# A minibinder against very-long-chain 3-oxoacyl-CoA reductase

The binder covers a largely hydrophobic surface of very-long-chain 3-oxoacyl-CoA reductase from Pentapetalae, made up of the edge of a β-strand and the helices and loops around it. Nothing here is measured: all structures and binding effects come from computational prediction.

Target sequence: MWFICWKGPSGFSASSTAQQVTHGIDGTSLTAIITGASSGLGLETTRILAFRGVHVVMAVRNVKNCIDIKESILKEIPAAKIDVFELDLSSLASVRKFAADFNSSGLPLNILINNAGLMATPFMLSQDNIELQFATNHLGHFLLTNLLLETMKKL

Starting binder, 92 residues: HHHRRPDLRARPTRGGGVVIEVGGNNNPRTALVVPLVAELALAAVSPRRHRSSPRRILRRRLRALREEVRDDPRLRRFVRDFREAVDEYYAS

Predicted starting complex, target first:
Amino acid sequence: MWFICWKGPSGFSASSTAQQVTHGIDGTSLTAIITGASSGLGLETTRILAFRGVHVVMAVRNVKNCIDIKESILKEIPAAKIDVFELDLSSLASVRKFAADFNSSGLPLNILINNAGLMATPFMLSQDNIELQFATNHLGHFLLTNLLLETMKKL
Amino acid sequence: HHHRRPDLRARPTRGGGVVIEVGGNNNPRTALVVPLVAELALAAVSPRRHRSSPRRILRRRLRALREEVRDDPRLRRFVRDFREAVDEYYAS
Repeated sequence: MWFICWKGPSGFSASSTAQQVTHGIDGTSLTAIITGASSGLGLETTRILAFRGVHVVMAVRNVKNCIDIKESILKEIPAAKIDVFELDLSSLASVRKFAADFNSSGLPLNILINNAGLMATPFMLSQDNIELQFATNHLGHFLLTNLLLETMKKL
Repeated sequence: HHHRRPDLRARPTRGGGVVIEVGGNNNPRTALVVPLVAELALAAVSPRRHRSSPRRILRRRLRALREEVRDDPRLRRFVRDFREAVDEYYAS
């Protein structure tokens, strides 16, 4: 029943609540980073984890848009703990800055969800005939994960 | 026949955390399993007592979801890959 909750572009239907999908799990004191958190699977996962008390860091390209989304979540879940950090996975410099900023925050990191979309138009090919932007975004998630592993190990 | 990247992978970290990689975002119906992704993440990092309860709930919900999506090959594959990720995470 609660599995039939996806409707519209961003996921859950009006008949579903985060309470119905995560019974009995308490995420208080946990921190998650979710890439691509402002829409689709990332947004719905953010809402669910935030409802269970998880401190969610929304890692997104468009911070202004995501702040509006954060405010919408806070109207629904007033106790939610949400931060918005800028991340452009097609830019390795952006990935390094994001990781440095997060690591300096002192927050723990229990959950990393690598979810951001990988396709953009137009297509360009690498010397190995791999779509260039896809290869950059895949490497971006790989780099992000490796830069955060030390913080995750401190748990 | 070619190998496809799994739609979902979950990897534990040494500190008791989890890295979840979500692929196949082109299929809007993969959002049907979003609650399972959140439950897997919470179960992976929960205290031992809470881990056993969420794991049983996850497996029951996966059986129900498998029946709901049996007529959609893309969702069936996603649910299969998700179940394999859960099994791999909890395998000893």

The binder's second strand pairs with the target from Asn110 to Asn114, while its first helix lies along the target helix bearing Leu41, Glu44 and Ile48. In each round, a script applies one or more mutations to the incumbent, the best design so far.

## The paired strand

Round 1 tries I20N, which seems to hurt predicted binding badly. Binder Ile20, in the second strand, makes backbone hydrogen bonds with target Leu112 and Asn114 and rests its side chain on Ile113. With asparagine there, the binder cannot be placed reliably. Asparagine can form the same backbone bonds, so the likely problem is a polar amide where the target offers a hydrocarbon surface. The starting design stays.

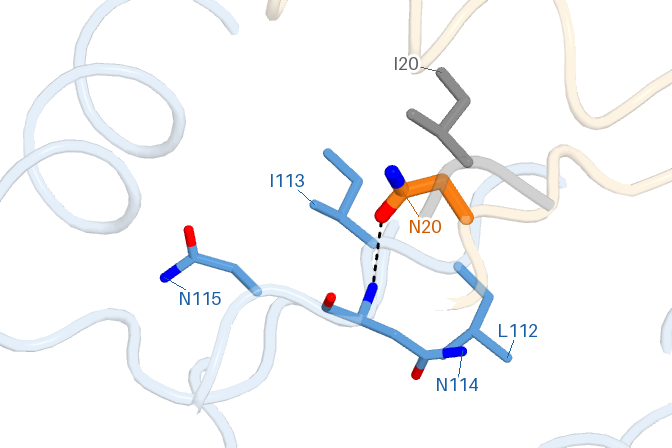
I20N beside target Leu112, Ile113 and Asn114, with the old side chain in gray, the new one in orange and target residues in blue. In every panel, a dashed line is a polar contact in that particular model; the text counts only contacts that most of the models share.

Round 2 tests G15M+V19F. Next to the incumbent, this variant is predicted to bind far worse, and it is dropped. Binder Gly15, in a loop, grazes target Met152, Lys153 and Leu155, while binder Val19, on the strand, fits against target Leu112, Thr145 and Met152. The variant has no dependable pose. Both mutations add bulk near the same target helix, so crowding is plausible, but either could be responsible.

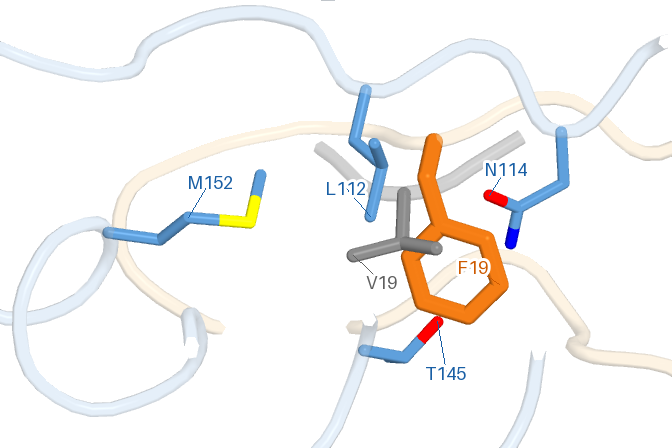
V19F among target Leu112, Thr145 and Met152.

## The first helix and the strand beside it

In round 3, mutant V34I+E68L leaves predicted binding about the same. Binder Val34, in the first helix, touches target Leu41, Glu44 and Ile48. Isoleucine keeps the first two and loses Ile48, so its extra carbon brings no evident benefit. Binder position 68, in the second helix, has no lasting target contact as glutamate or leucine. Neither mutation is kept.

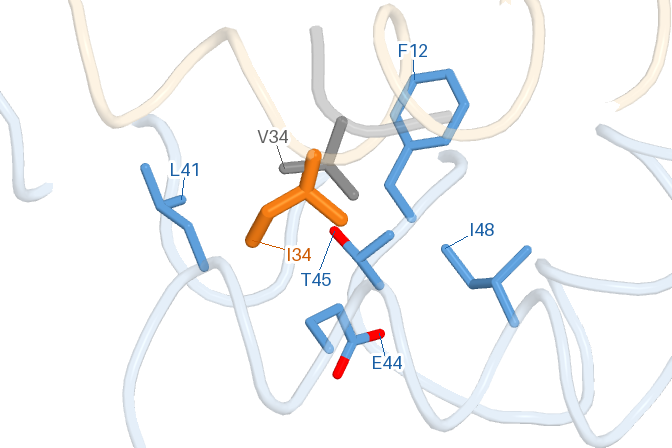
V34I facing target Leu41, Glu44 and Ile48.

If we introduce V34I+R61S in round 4, predicted binding again holds steady. This time binder Ile34 retains only target Leu41. In the binder's second helix, Arg61 brushes target Gln20 and Val21, whereas serine brushes Thr17 and Val21. The binder shifts, bringing its Ile57 onto target Val21. These exchanges appear to cancel out, and the incumbent stands.

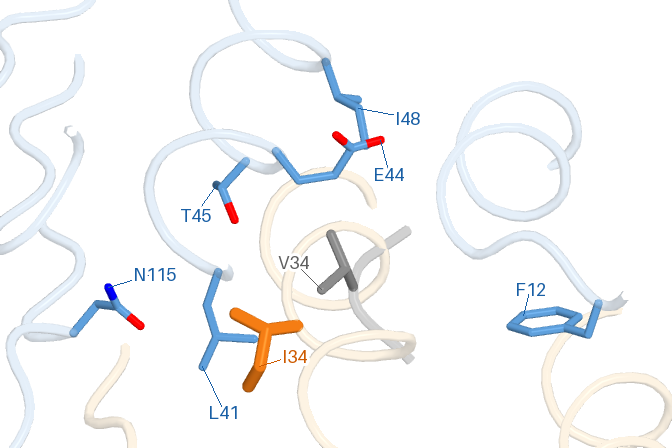
V34I with target Phe12, Leu41, Glu44 and Ile48.

Round 5 brings V18P+E68D, which seems to hurt modelled binding and is discarded. Binder Val18 pairs through its backbone with target Asn110 and Leu112 and leans on Ile111; binder Glu68 has no regular partner on the target. The variant's placement is uncertain. Proline lacks the backbone NH used in strand pairing, making it the likelier cause, although it is not tested alone.

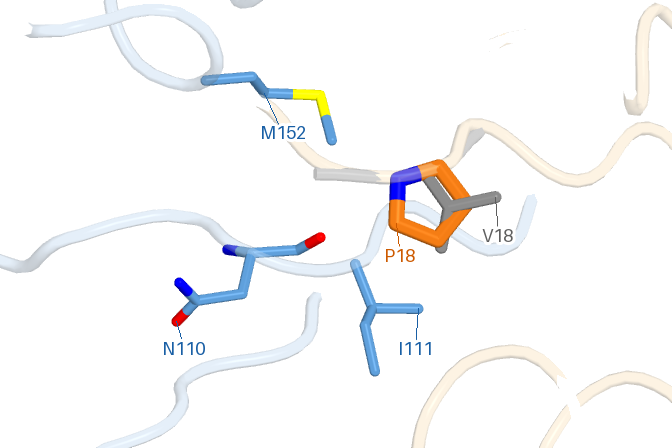
V18P near target Asn110 and Ile111.

Round 6 combines G15M+V22L+N25R+L42S. Compared with the incumbent, the variant is expected to bind far worse, and it is set aside. On the strand, binder Val22 contacts target Leu41 and Asn115 and bonds to the backbone of Asn114. On the helix, binder Leu42 sits against target Ile25, Leu49 and Arg52. The binder's loop residues Gly15 and Asn25 make little or no contact. No trustworthy pose emerges. Serine would probably leave a hydrophobic patch uncovered, but the mutations cannot be judged separately.

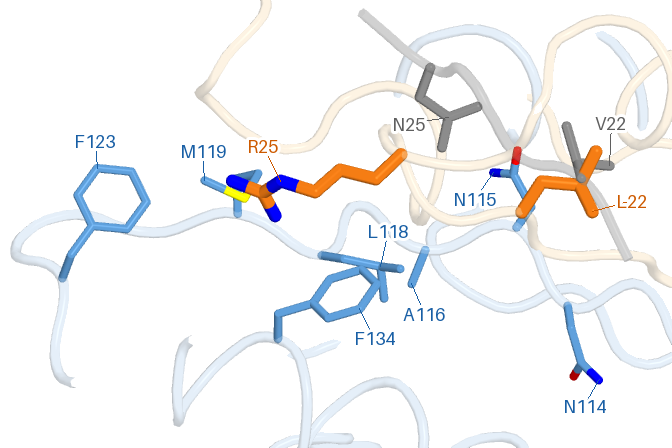
V22L and N25R, with the variant laid onto the earlier design's pose, near target Asn114, Asn115 and Leu118.

In round 7, mutant G17F+V18Y shows greatly diminished predicted binding. Binder Gly17, on the strand, lightly touches target Asn110, Met152 and Leu155, next to the paired binder Val18. With aromatic rings at both positions, the binder finds no convincing placement, which suggests that this end of the strand has little spare room. The incumbent is unchanged.

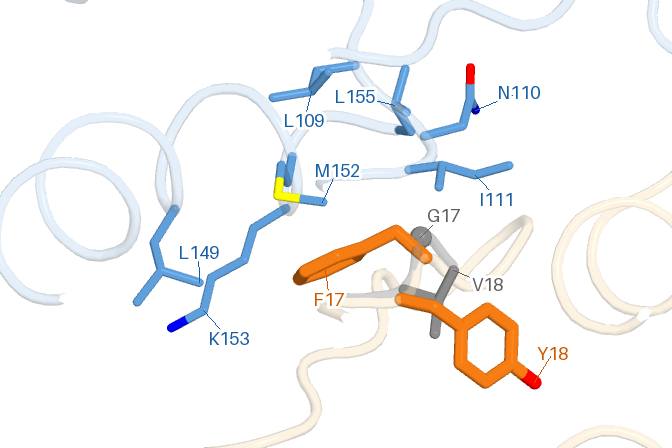
G17F and V18Y near target Asn110, Ile111, Met152 and Leu155.

If we introduce V18N+A41F in round 8, the prediction is looser binding. Binder Val18 and Ala41 converge on target Ile111 from the strand and the helix. One mutation makes that cluster more polar and the other may overfill it, but without a reliable pose neither explanation can be confirmed. Both are left behind.

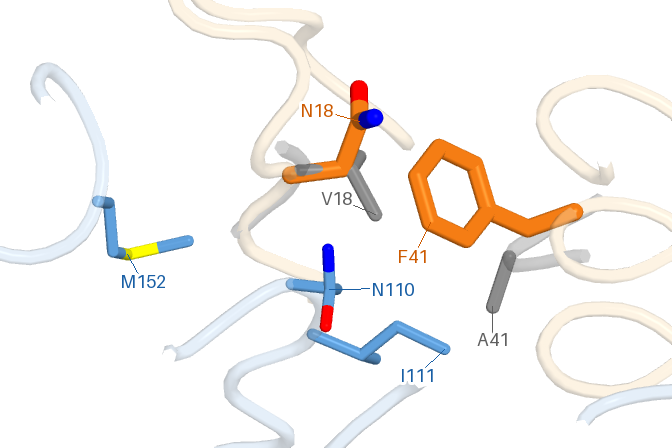
V18N and A41F around target Asn110 and Ile111.

Round 9 tries V34A+E68A, which seems to help predicted binding greatly. Where binder Val34 touches target Leu41, Glu44 and Ile48, alanine sits against Glu44 and Thr45, and neighbouring binder Val33 takes up target Leu41. Binder position 68 still has no stable target contact. A smaller side chain at 34 may let the helices settle together in a way that valine and isoleucine do not, though an indirect contribution from E68A remains possible. This variant becomes the incumbent.

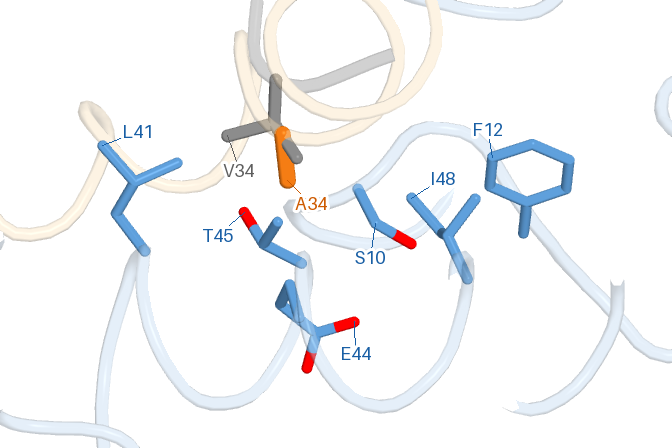
V34A facing target Leu41, Glu44, Thr45 and Ile48.

## The strand centre and the start of the first helix

Round 10 tests I20P+L32I. Next to the new incumbent, this variant is predicted to bind far worse, and it is not kept. Binder Ile20 still pairs with target Leu112 and Asn114, while binder Leu32, in the first helix, now lacks a consistent contact. The variant cannot be positioned with confidence. As at position 18, proline probably interrupts strand pairing, although L32I may contribute.

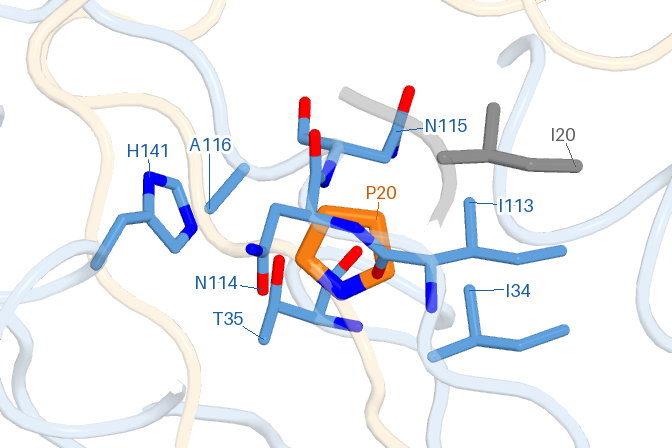
I20P, with the variant laid onto the earlier design's pose, near target Ile113, Asn114 and Asn115.

In round 11, mutant I20K+L65V has sharply diminished computed binding. Binder Leu65, in the second helix, has no persistent target contact, whereas Ile20 lies in the middle of the paired strand. No dependable pose results. Burying a charged lysine is likely to be costly, in line with the asparagine result, but L65V could also disturb the binder's own fold. The incumbent stays.

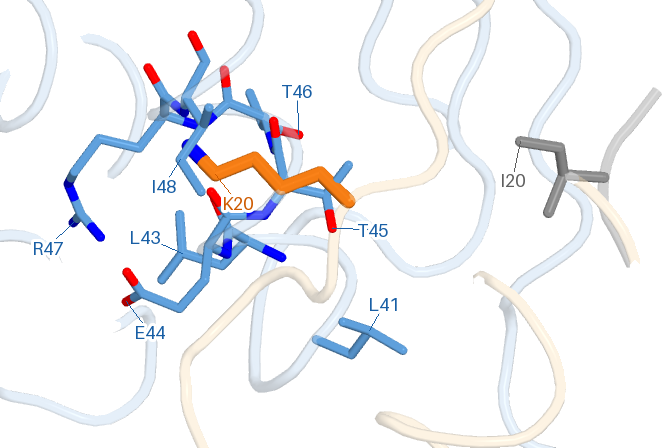
I20K, with the variant laid onto the earlier design's pose, shown with target Leu41, Glu44, Thr45 and Ile48.

If we introduce A31R in round 12, we see tighter predicted binding. Binder Ala31, early in the first helix, rests on target Glu44. Arginine only skims that residue, while binder Thr30 gains a contact with target Gly40. A positive charge near the glutamate may be favorable, but no salt bridge appears, so the contacts explain the gain only partly. A31R is carried forward.

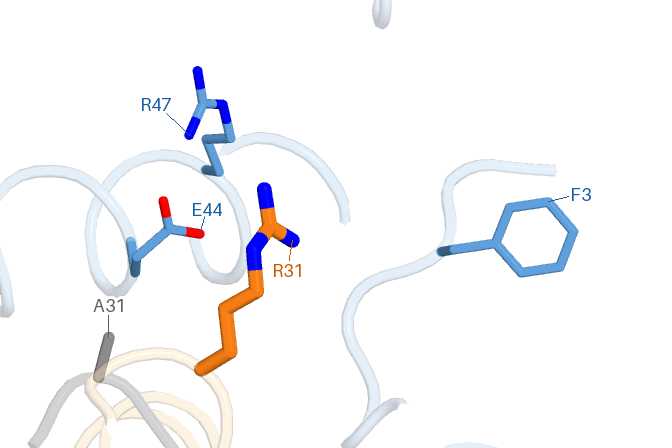
A31R, with the old binder laid onto the new pose, near target Phe3, Glu44 and Arg47.

Round 13 applies T13W+R14D+I20M+E39W, which seems to hurt predicted binding severely and is rejected. In the binder's first strand, Thr13 contacts target Met152, and Arg14 lies against target Lys153 despite their like charges. Both contacts disappear. Binder Met20 preserves the strand pairing and touches target Ile113. In the helix, binder Trp39 meets target Val21 and hydrogen-bonds to its backbone, where Glu39 has no steady partner. The pose shifts, bringing binder Pro35 onto target Thr17 and Ala18. Losing the first strand's hold may outweigh these additions.

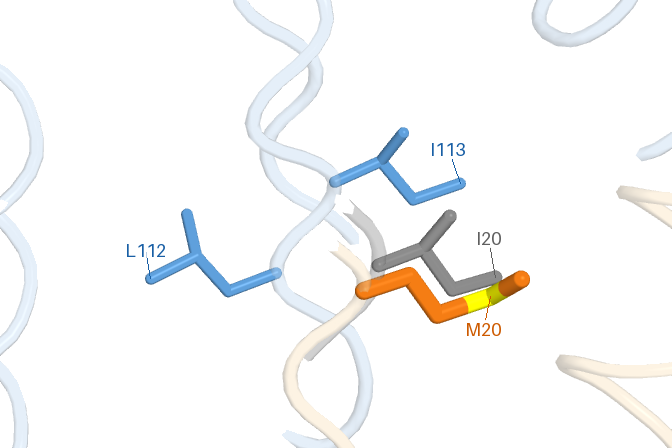
I20M beside target Leu112 and Ile113.

## The connecting loop

Round 14 tests G24A+N25E+N27T+A64R. Next to the incumbent, this variant is predicted to bind better, and it takes over. None of the original residues holds a target contact. In the binder's loop between strand and helix, Thr27 now lies against target Leu41 and Glu25 grazes target Leu118. Binder Val22 also regains target Asn115. Binder Ala24, in the loop, and Arg64, in the second helix, stay unengaged. Threonine's methyl group suits a leucine surface, but the gain belongs to the whole set.

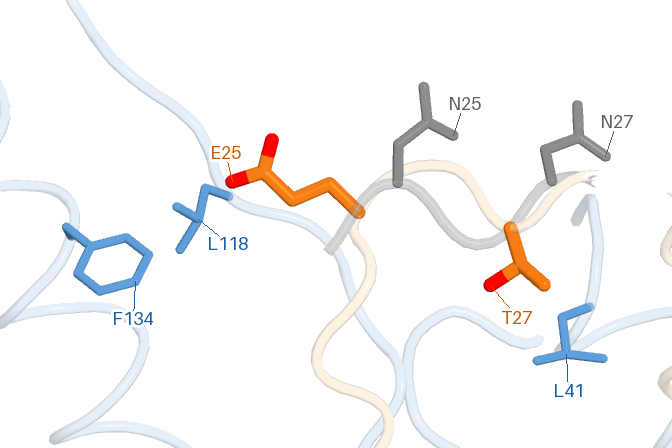
N25E and N27T near target Leu41, Leu118 and Phe134.

In round 15, mutant N26E shows diminished predicted binding and is dropped. This binder loop position makes no sustained target contact before or after, so the contacts do not explain the loss. A second negative charge beside binder Glu25 might alter the loop's shape.

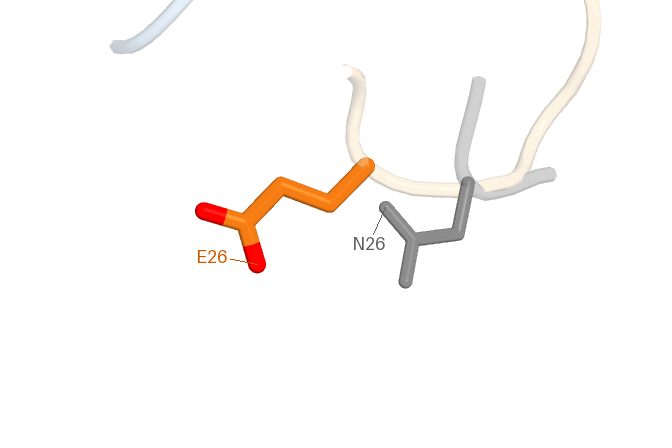
N26E, with no target residue close enough to be drawn.

## The strands and the second helix

If we introduce T13I+R61F in round 16, modelled binding tightens. Binder Ile13 keeps threonine's contacts with target Leu149 and Met152 and offers them a fully nonpolar side chain. Binder Phe61 reaches target Trp2, whereas Arg61 has no steady contact. As the pose shifts, binder Glu21 meets and hydrogen-bonds to target Asn114, and binder His50 reaches target Ile25. Meanwhile, binder Val22 and Val37 leave target Leu41, and binder Thr30 leaves target Gly40. Better hydrophobic matching at either mutated site could explain the result, and both mutations are kept.

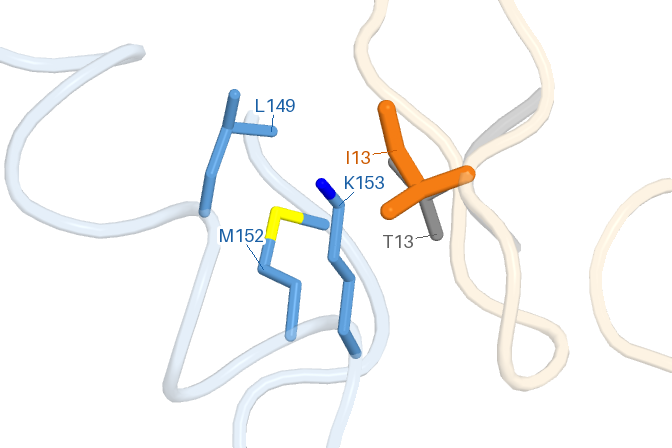
T13I beside target Leu149, Met152 and Lys153.

Round 17 tries I20V+I57A, which seems to hurt predicted binding. Like isoleucine, binder Val20 pairs with target Leu112 and Asn114 and touches Ile113. Binder position 57, in the second helix, has no lasting target contact in either form. The pose moves: binder Val37 gains target Leu41 and Thr45, while binder Val45 loses target Leu30. Trimming these side chains may loosen packing at the interface or within the binder, but the cause is unresolved. The incumbent remains.

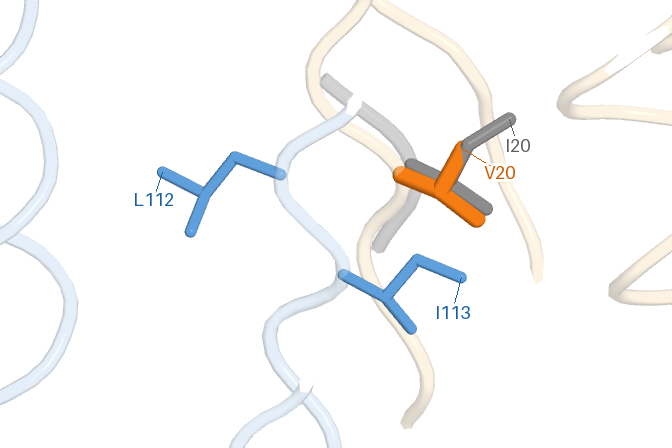
I20V against target Leu112 and Ile113.

## The whole interface

The best design comes from round 16 and carries T13I+G24A+N25E+N27T+A31R+V34A+R61F+A64R+E68A. It is predicted to bind far better than the starting design, with a confidently modelled interface.

Final binder: HHHRRPDLRARPIRGGGVVIEVGAENTPRTRLVAPLVAELALAAVSPRRHRSSPRRILRRFLRRLREAVRDDPRLRRFVRDFREAVDEYYAS

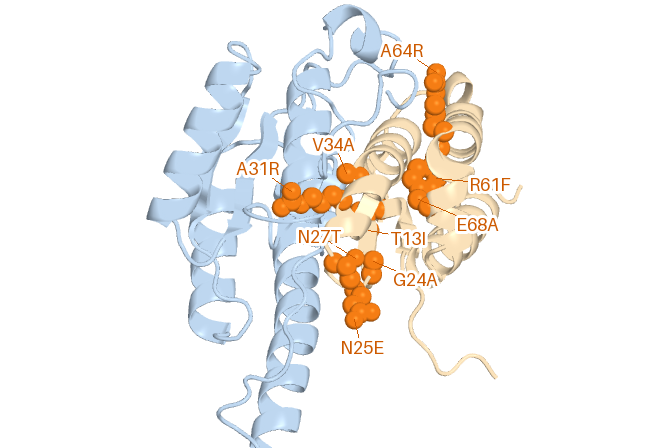
The final complex, with the target in pale blue, the binder in pale orange and side chains that differ from the start as orange spheres.

The predictions favor a binder strand whose Val18, Ile20 and Val22 pair with the target backbone from Asn110 to Asn114. Medium-sized aliphatic side chains at binder positions 18 to 20 cover target Ile111, Leu112 and Ile113. Variants with proline or polar residues at 18 or 20, or aromatic rings at 17 to 19, all fare worse, although only I20N is tested alone.

Along the binder's first helix, they favor arginine at 31 near target Glu44 and a small residue at 34, the latter inferred from a paired mutation. Binder Ala38, Ala41, Leu42 and Val45 continue the nonpolar face, and binder Glu39 forms a salt bridge with target Arg52.

At the margins, the favored design sets binder Ile13 against target Leu149 and Met152 and binder Phe61 against target Trp2. It keeps threonine at loop position 27, though each of these arrives with other mutations. The predictions also prefer asparagine to glutamate at binder position 26, a reminder that a residue can matter without touching the target.